Biochemist: The site is a mostly helical surface where positively charged arginines border greasy valines and aromatic rings, so a binder faces both charge and hydrocarbon. The target is RNA polymerase subunit sigma from Corynebacterium heidelbergense, possibly just one domain.

Target sequence: MPATSPIESRARELLRGMAGTTGNDAVAYFEQLYDLLQARVHGLSLRVIRDPDLAQESAQEAWLLVWDRAGSYDPRRGSAVAWIVSVAHARAVDVVRHNEALRARQSAAGRRDLVLSPQTPPELQQERSERHAVALCLGALSDKQREAILLSYYEGLTQRQVAQRVGAGLPAVKSRIRDGLTALRRCLDQ

Starting minibinder, 83 residues: MSEEFREELEDYADILEYSKLNDNLQGAVEAISFVVARKTVTPELIKILQKYLPKIQEVEDDEEEVREVIKELIEKMKILLNS

Predicted structure:
């Protein structure tokens, strides 16, 4: 086995901590993982996406996937850093491929205000606070709601494709997405 | 070597290594094809990827040969990172 870098060792530790805890402890591990890798994830996203607002949105979506899938990470199948970077790259590519559709979704201001912080680059402390709120609010959704939202909005599946993927009826998927977005908006607005 | 090119080598070596270890060779090829087509990375990385993309296309029906070409590409990137 090749030697593990200090960054890789720390990332594995933080992912394990996230998966093994809940609530404020999981958020604290997530915050540390974000601090460890956010510059790299953002830089990768910006290199792939020339639009700074879309790149920030893409990076935020990648971190939501990392949060949701931390328990599924398997160190036997690759490094933690490589996994996170691969998630971020795949999201950035998807954003570019669906640029017009994503921009149409961004013009639906309610979802943008719920999911996306104000996207001006200089507000580091505000960005950190918003990332904590998003992580907590995603944790408050049911597993089925969160899954449907991630598949629909971040992986770009149609609601029918989501239904096929999760083995549910189309009306159930529509309800999960509607109710999940409503709950997320309410949580983020407090 | 510019810092941008070094960062790109680190990122794409990680991306390709992860894809290879997880038998996602199609994902690795798509990542390479995307960056070459869109020119979203430095000219230095594009030049490297353009040498390897035709090799992948020549053997695209043979997963084991695709895997070997991707392995060679990753090794090239790692050598550059250590130079």

Structural biologist: Every structure and binding effect here is predicted, and none is measured. The binder meets the target mainly through its first two helices. Each step mutates the working design, the best binder so far.

Biochemist: Take E8->I with F34->Y. Binder E8, in helix 1, lies against target R47, and F34, in helix 2, against target V48, V93 and V96.

Structural biologist: Computed binding goes down sharply, and no reliable complex emerges. Losing an acid beside arginine could hurt, as could a hydroxyl among valines, but this step cannot separate them.

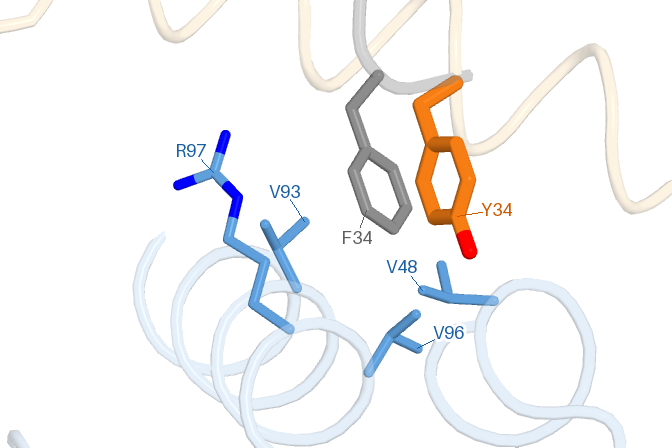
F34->Y, overlaid on the earlier pose near V48, V93, V96 and R97, with the old side chain gray, the new one orange and target residues blue. Here and below, any dashes link polar atoms that lie close in one sampled model; a bond that most other predictions lack is treated as absent in the text.

Biochemist: What about N22->D? This helix 1 asparagine hydrogen-bonds to target R77, including its backbone.

Structural biologist: The variant is much less likely to bind, by the model, and its placement is uncertain. An acid near arginine looks attractive, but aspartate lacks the amide's hydrogen-bond donor, which the backbone contact may need.

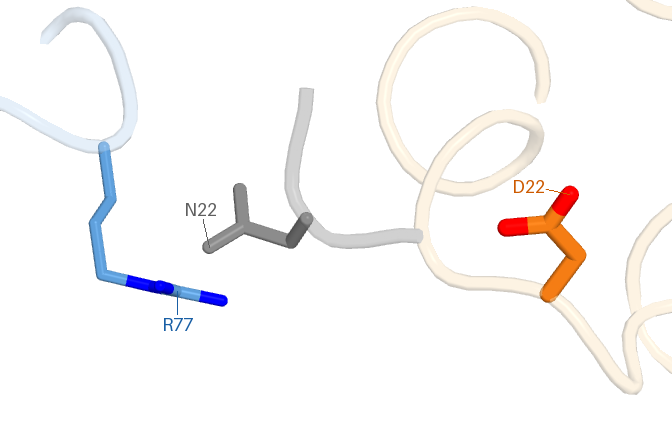
N22->D, overlaid on the earlier pose beside target R77.

Biochemist: And Y18->W, where the helix 1 tyrosine rests on target G78, A82 and W83?

Structural biologist: It ranks higher and becomes the working design. Tryptophan keeps those neighbors and also reaches target Y73, R77 and S86. The broader ring probably covers more of the space left by the small glycine and alanine.

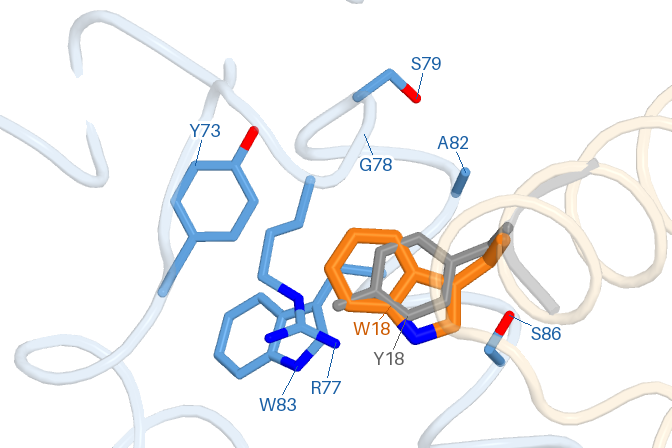
Y18->W among target Y73, R77, G78, A82, W83 and S86.

Biochemist: Now A31->K with F34->Y, both in helix 2. A31 grazes target H89, and F34 sits on the valines.

Structural biologist: Computed binding is about level, so neither is kept. K31 meets target A90 and V93 but brings positive charge near R97. Y34 leaves target V48, touches R97 and hydrogen-bonds to E100, while binder E4 gains contact with target R47. Gains and costs may cancel. Tyrosine is tolerated here, which casts suspicion on E8->I earlier, though the backgrounds differ.

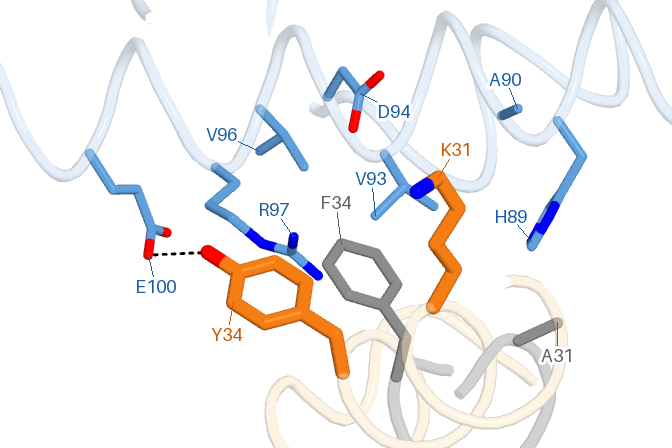
A31->K and F34->Y near target H89, A90, V93, V96, R97 and E100.

Biochemist: How does E30->N fare? That helix 2 glutamate only brushes target R97.

Structural biologist: It is expected to be a weaker binder. Asparagine holds no lasting contact with the target. Even a loosely placed acid may attract the arginine, and a shorter, neutral side chain gives that up.

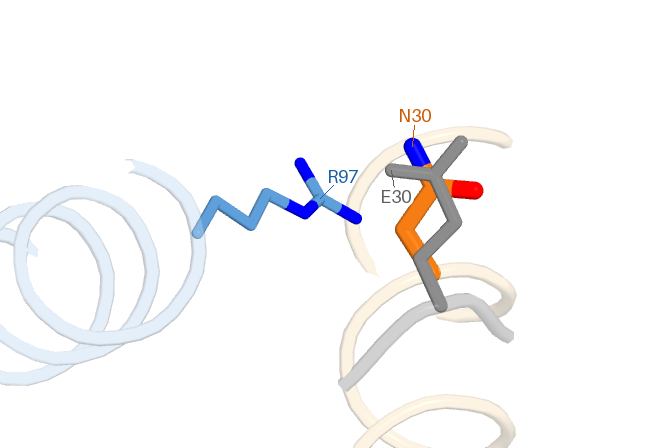
E30->N beside target R97.

Biochemist: Next is T40->G, at a loop threonine lightly touching target R47, V48 and R50.

Structural biologist: That ranks far lower, without a dependable pose. Such light contacts hardly explain the size of the drop; perhaps glycine makes the loop too flexible.

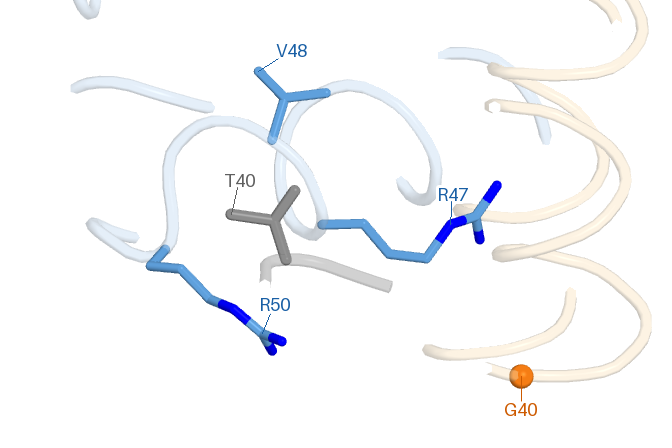
T40->G, overlaid on the earlier pose near target R47, V48 and R50.

Biochemist: What of Q26->E with R38->H, in helix 2? Q26 has no persistent partner, while R38 forms a salt bridge with target E100.

Structural biologist: Computed binding goes up, and both are carried forward. H38 hydrogen-bonds to target E100, E26 stays out of contact, and binder F34 now also touches target R97. Both mutations make the binder more negative, which may suit this arginine-rich site, but neither can be credited alone.

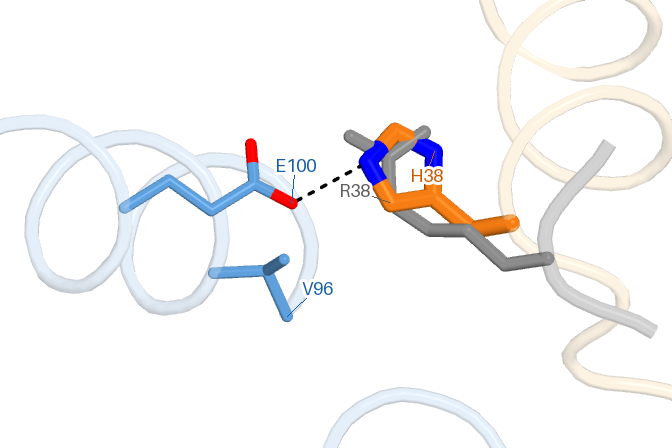
R38->H near target V96 and E100.

Biochemist: Consider E8->I with I15->K. E8 borders target R47, and I15, also in helix 1, nestles against target V85 and H89.

Structural biologist: The pair is far less likely to bind, by the model, which finds no convincing arrangement. Lysine would put charge on a hydrophobic contact, and the acid by R47 is gone. Either could be responsible.

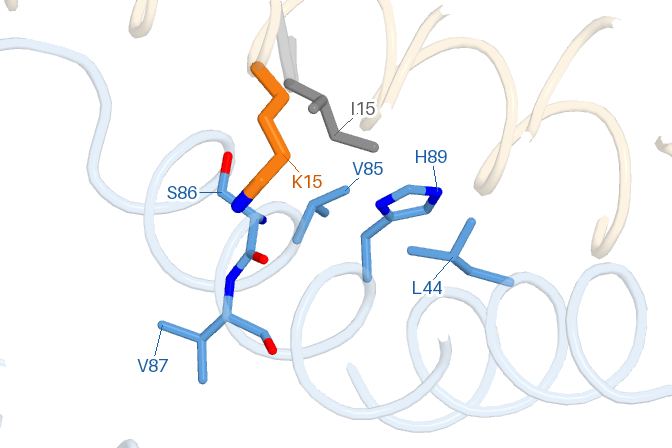
I15->K, overlaid on the earlier pose near target L44, V85, S86 and H89.

Biochemist: And D11->V with I15->L? D11, in helix 1, forms salt bridges to target R40 and R47 and touches L44 and V85; I15 lies on target V85 and H89.

Structural biologist: Computed binding falls steeply, with no trustworthy complex. Valine cannot pair with either arginine, the likelier cause, although leucine's different branching may also fit poorly.

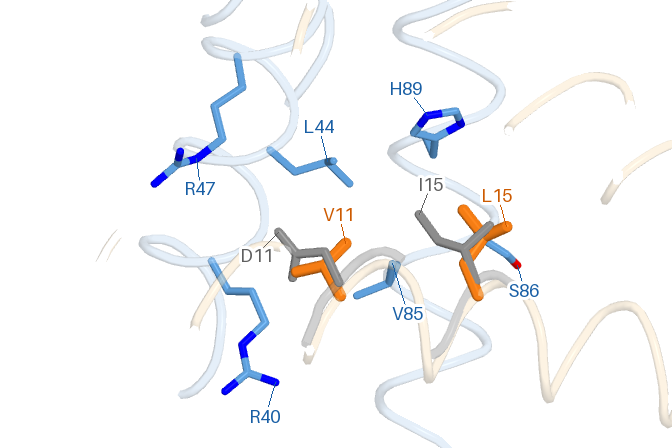
D11->V and I15->L near target R40, L44, R47, V85 and H89.

Biochemist: What happens with E8->V and F34->L? E8 adjoins target R47, and F34 covers target V48, V93, V96 and R97.

Structural biologist: This is expected to be a much weaker binder, and its position is unresolved. Leucine may be too small to span the valines. Every hydrophobic replacement of E8 so far accompanies a large drop, but always with a second mutation.

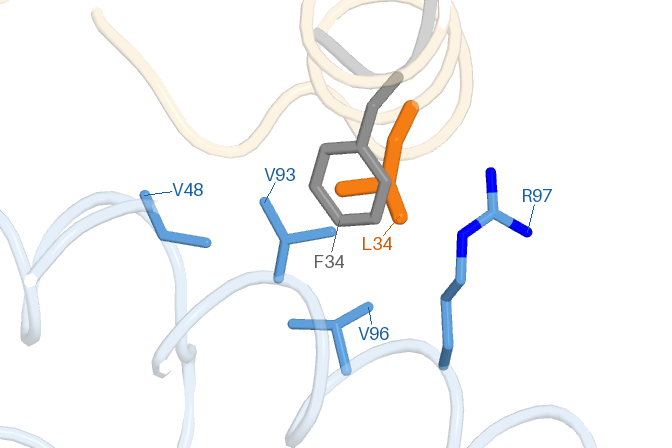
F34->L near target V48, V93, V96 and R97.

Biochemist: Then Y12->V with W18->L, in helix 1. Y12 touches target L44 and hydrogen-bonds to H89, while W18 spreads across the patch around target A82 and W83.

Structural biologist: The design ranks much lower and cannot be placed with confidence. Smaller side chains presumably leave gaps, and valine cannot replace the tyrosine's hydrogen bond. The share of each mutation is unknown.

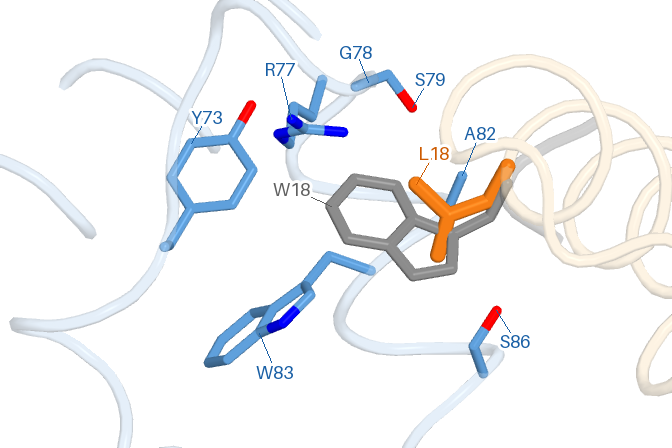
W18->L among target Y73, R77, G78, A82, W83 and S86.

Biochemist: How about E7->F, at a helix 1 glutamate that makes a salt bridge with target R47?

Structural biologist: Computed binding goes down a long way, leaving no credible pose. A ring can stack on arginine, but here it apparently cannot substitute for the charge, or its bulk gets in the way.

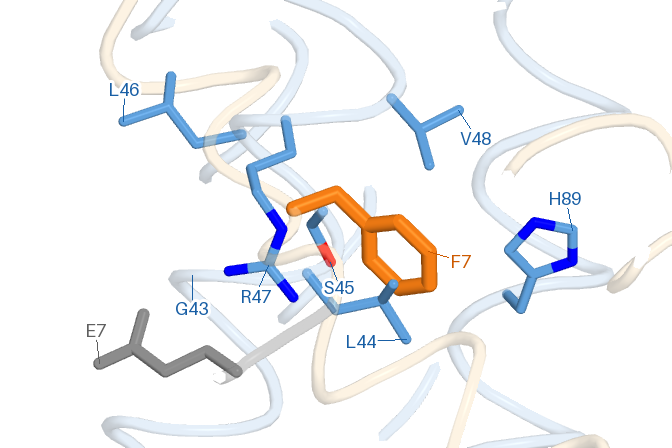
E7->F, overlaid on the earlier pose near target L44, R47 and V48.

Biochemist: And F34->V with H38->Y? F34 spans the target's valines and R97, and H38 hydrogen-bonds to target E100.

Structural biologist: By the model, it is much less likely to bind. V34 reaches only target V93, and Y38 leans on V96 and E100 without the hydrogen bond. Binder Y12 also loses target L44. New contacts, from binder E4 to target R47 and R50 and from binder T40 to R50, do not compensate. Poorer coverage of the valines is a plausible cause, though not isolated.

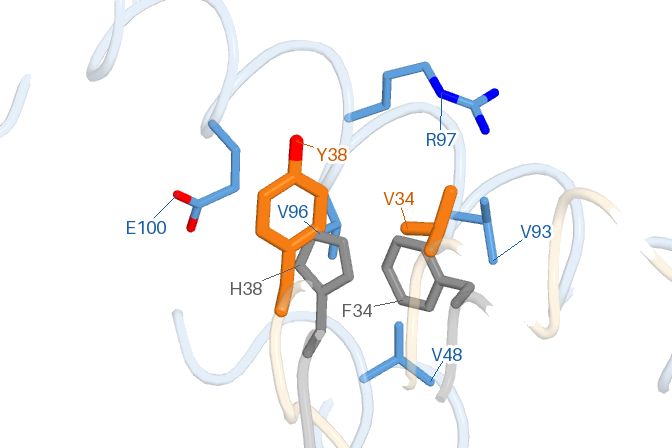
F34->V and H38->Y near target V48, V93, V96, R97 and E100.

Biochemist: What about A31->T with P54->D? A31 just reaches target H89, and P54, in helix 3, is off the interface.

Structural biologist: The result is expected to be a stronger binder, and both join the working design. T31 still only skims H89 and D54 has no steady partner, so contacts do not explain the gain. Replacing proline might steady helix 3, or the added negative charge might help.

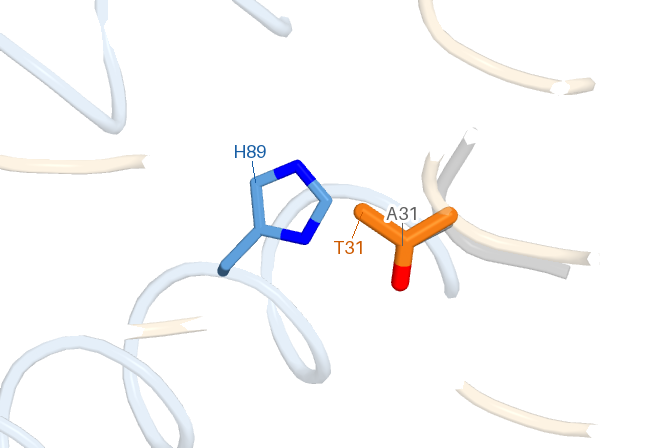
A31->T beside target H89.

Biochemist: And Q57->L, at a helix 3 glutamine with no regular target contact?

Structural biologist: Computed binding is essentially unchanged, and the mutation is not kept. Leucine does not engage the target either, which probably explains it.

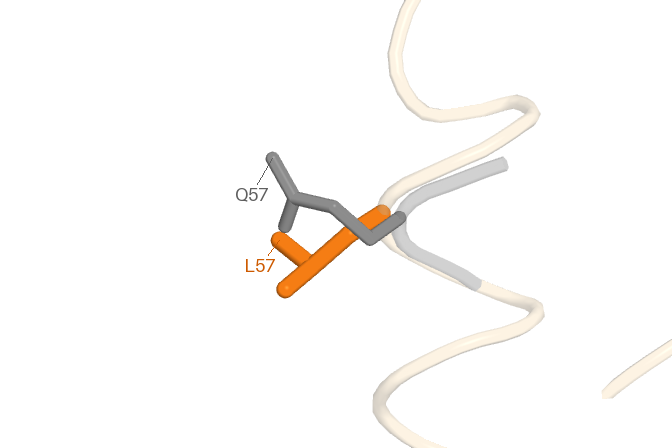
Q57->L, with no target residue near enough to draw.

Biochemist: Which design comes out best?

Structural biologist: The one carrying Y18->W, Q26->E, A31->T, R38->H and P54->D. It ranks far higher than the start and has a confidently predicted interface.

Final sequence: MSEEFREELEDYADILEWSKLNDNLEGAVETISFVVAHKTVTPELIKILQKYLDKIQEVEDDEEEVREVIKELIEKMKILLNS

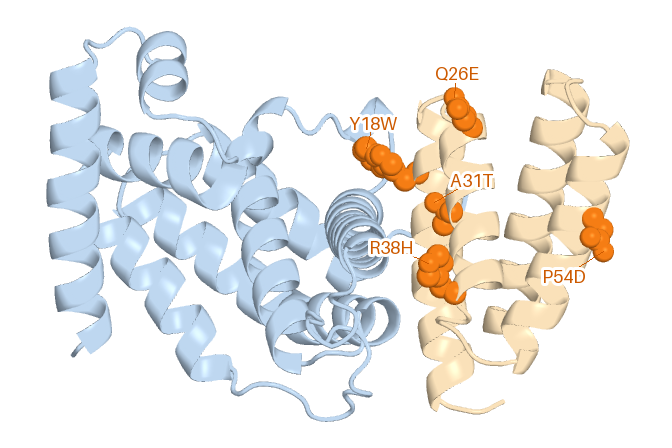
The final complex, with the target pale blue, the binder pale orange and side chains that differ from the start as orange spheres.

Biochemist: So what does this target want from a binder?

Structural biologist: The predictions favor acids facing its arginines: binder D11 and D14 at target R40, E8 and D11 at R47, and E30 at R97. Binder E7 is worth keeping too, although its salt bridge is absent from the final model. At target R77, they prefer the neutral amide of N22 to aspartate.

They also favor broad rings on the nonpolar patches: binder W18 by target A82 and W83, the only gain traced to a single mutation, and F34 over target V48, V93 and V96. Binder Y12 and I15 sit against target H89, H38 offers a hydrogen bond to target E100, and T40 rests on target V48.

They argue against removing those acids or putting glycine at binder position 40. Shrinking the aromatics or placing lysine at binder position 15 also looks unfavorable, though that evidence, like that for E8 and D11, comes only from paired mutations.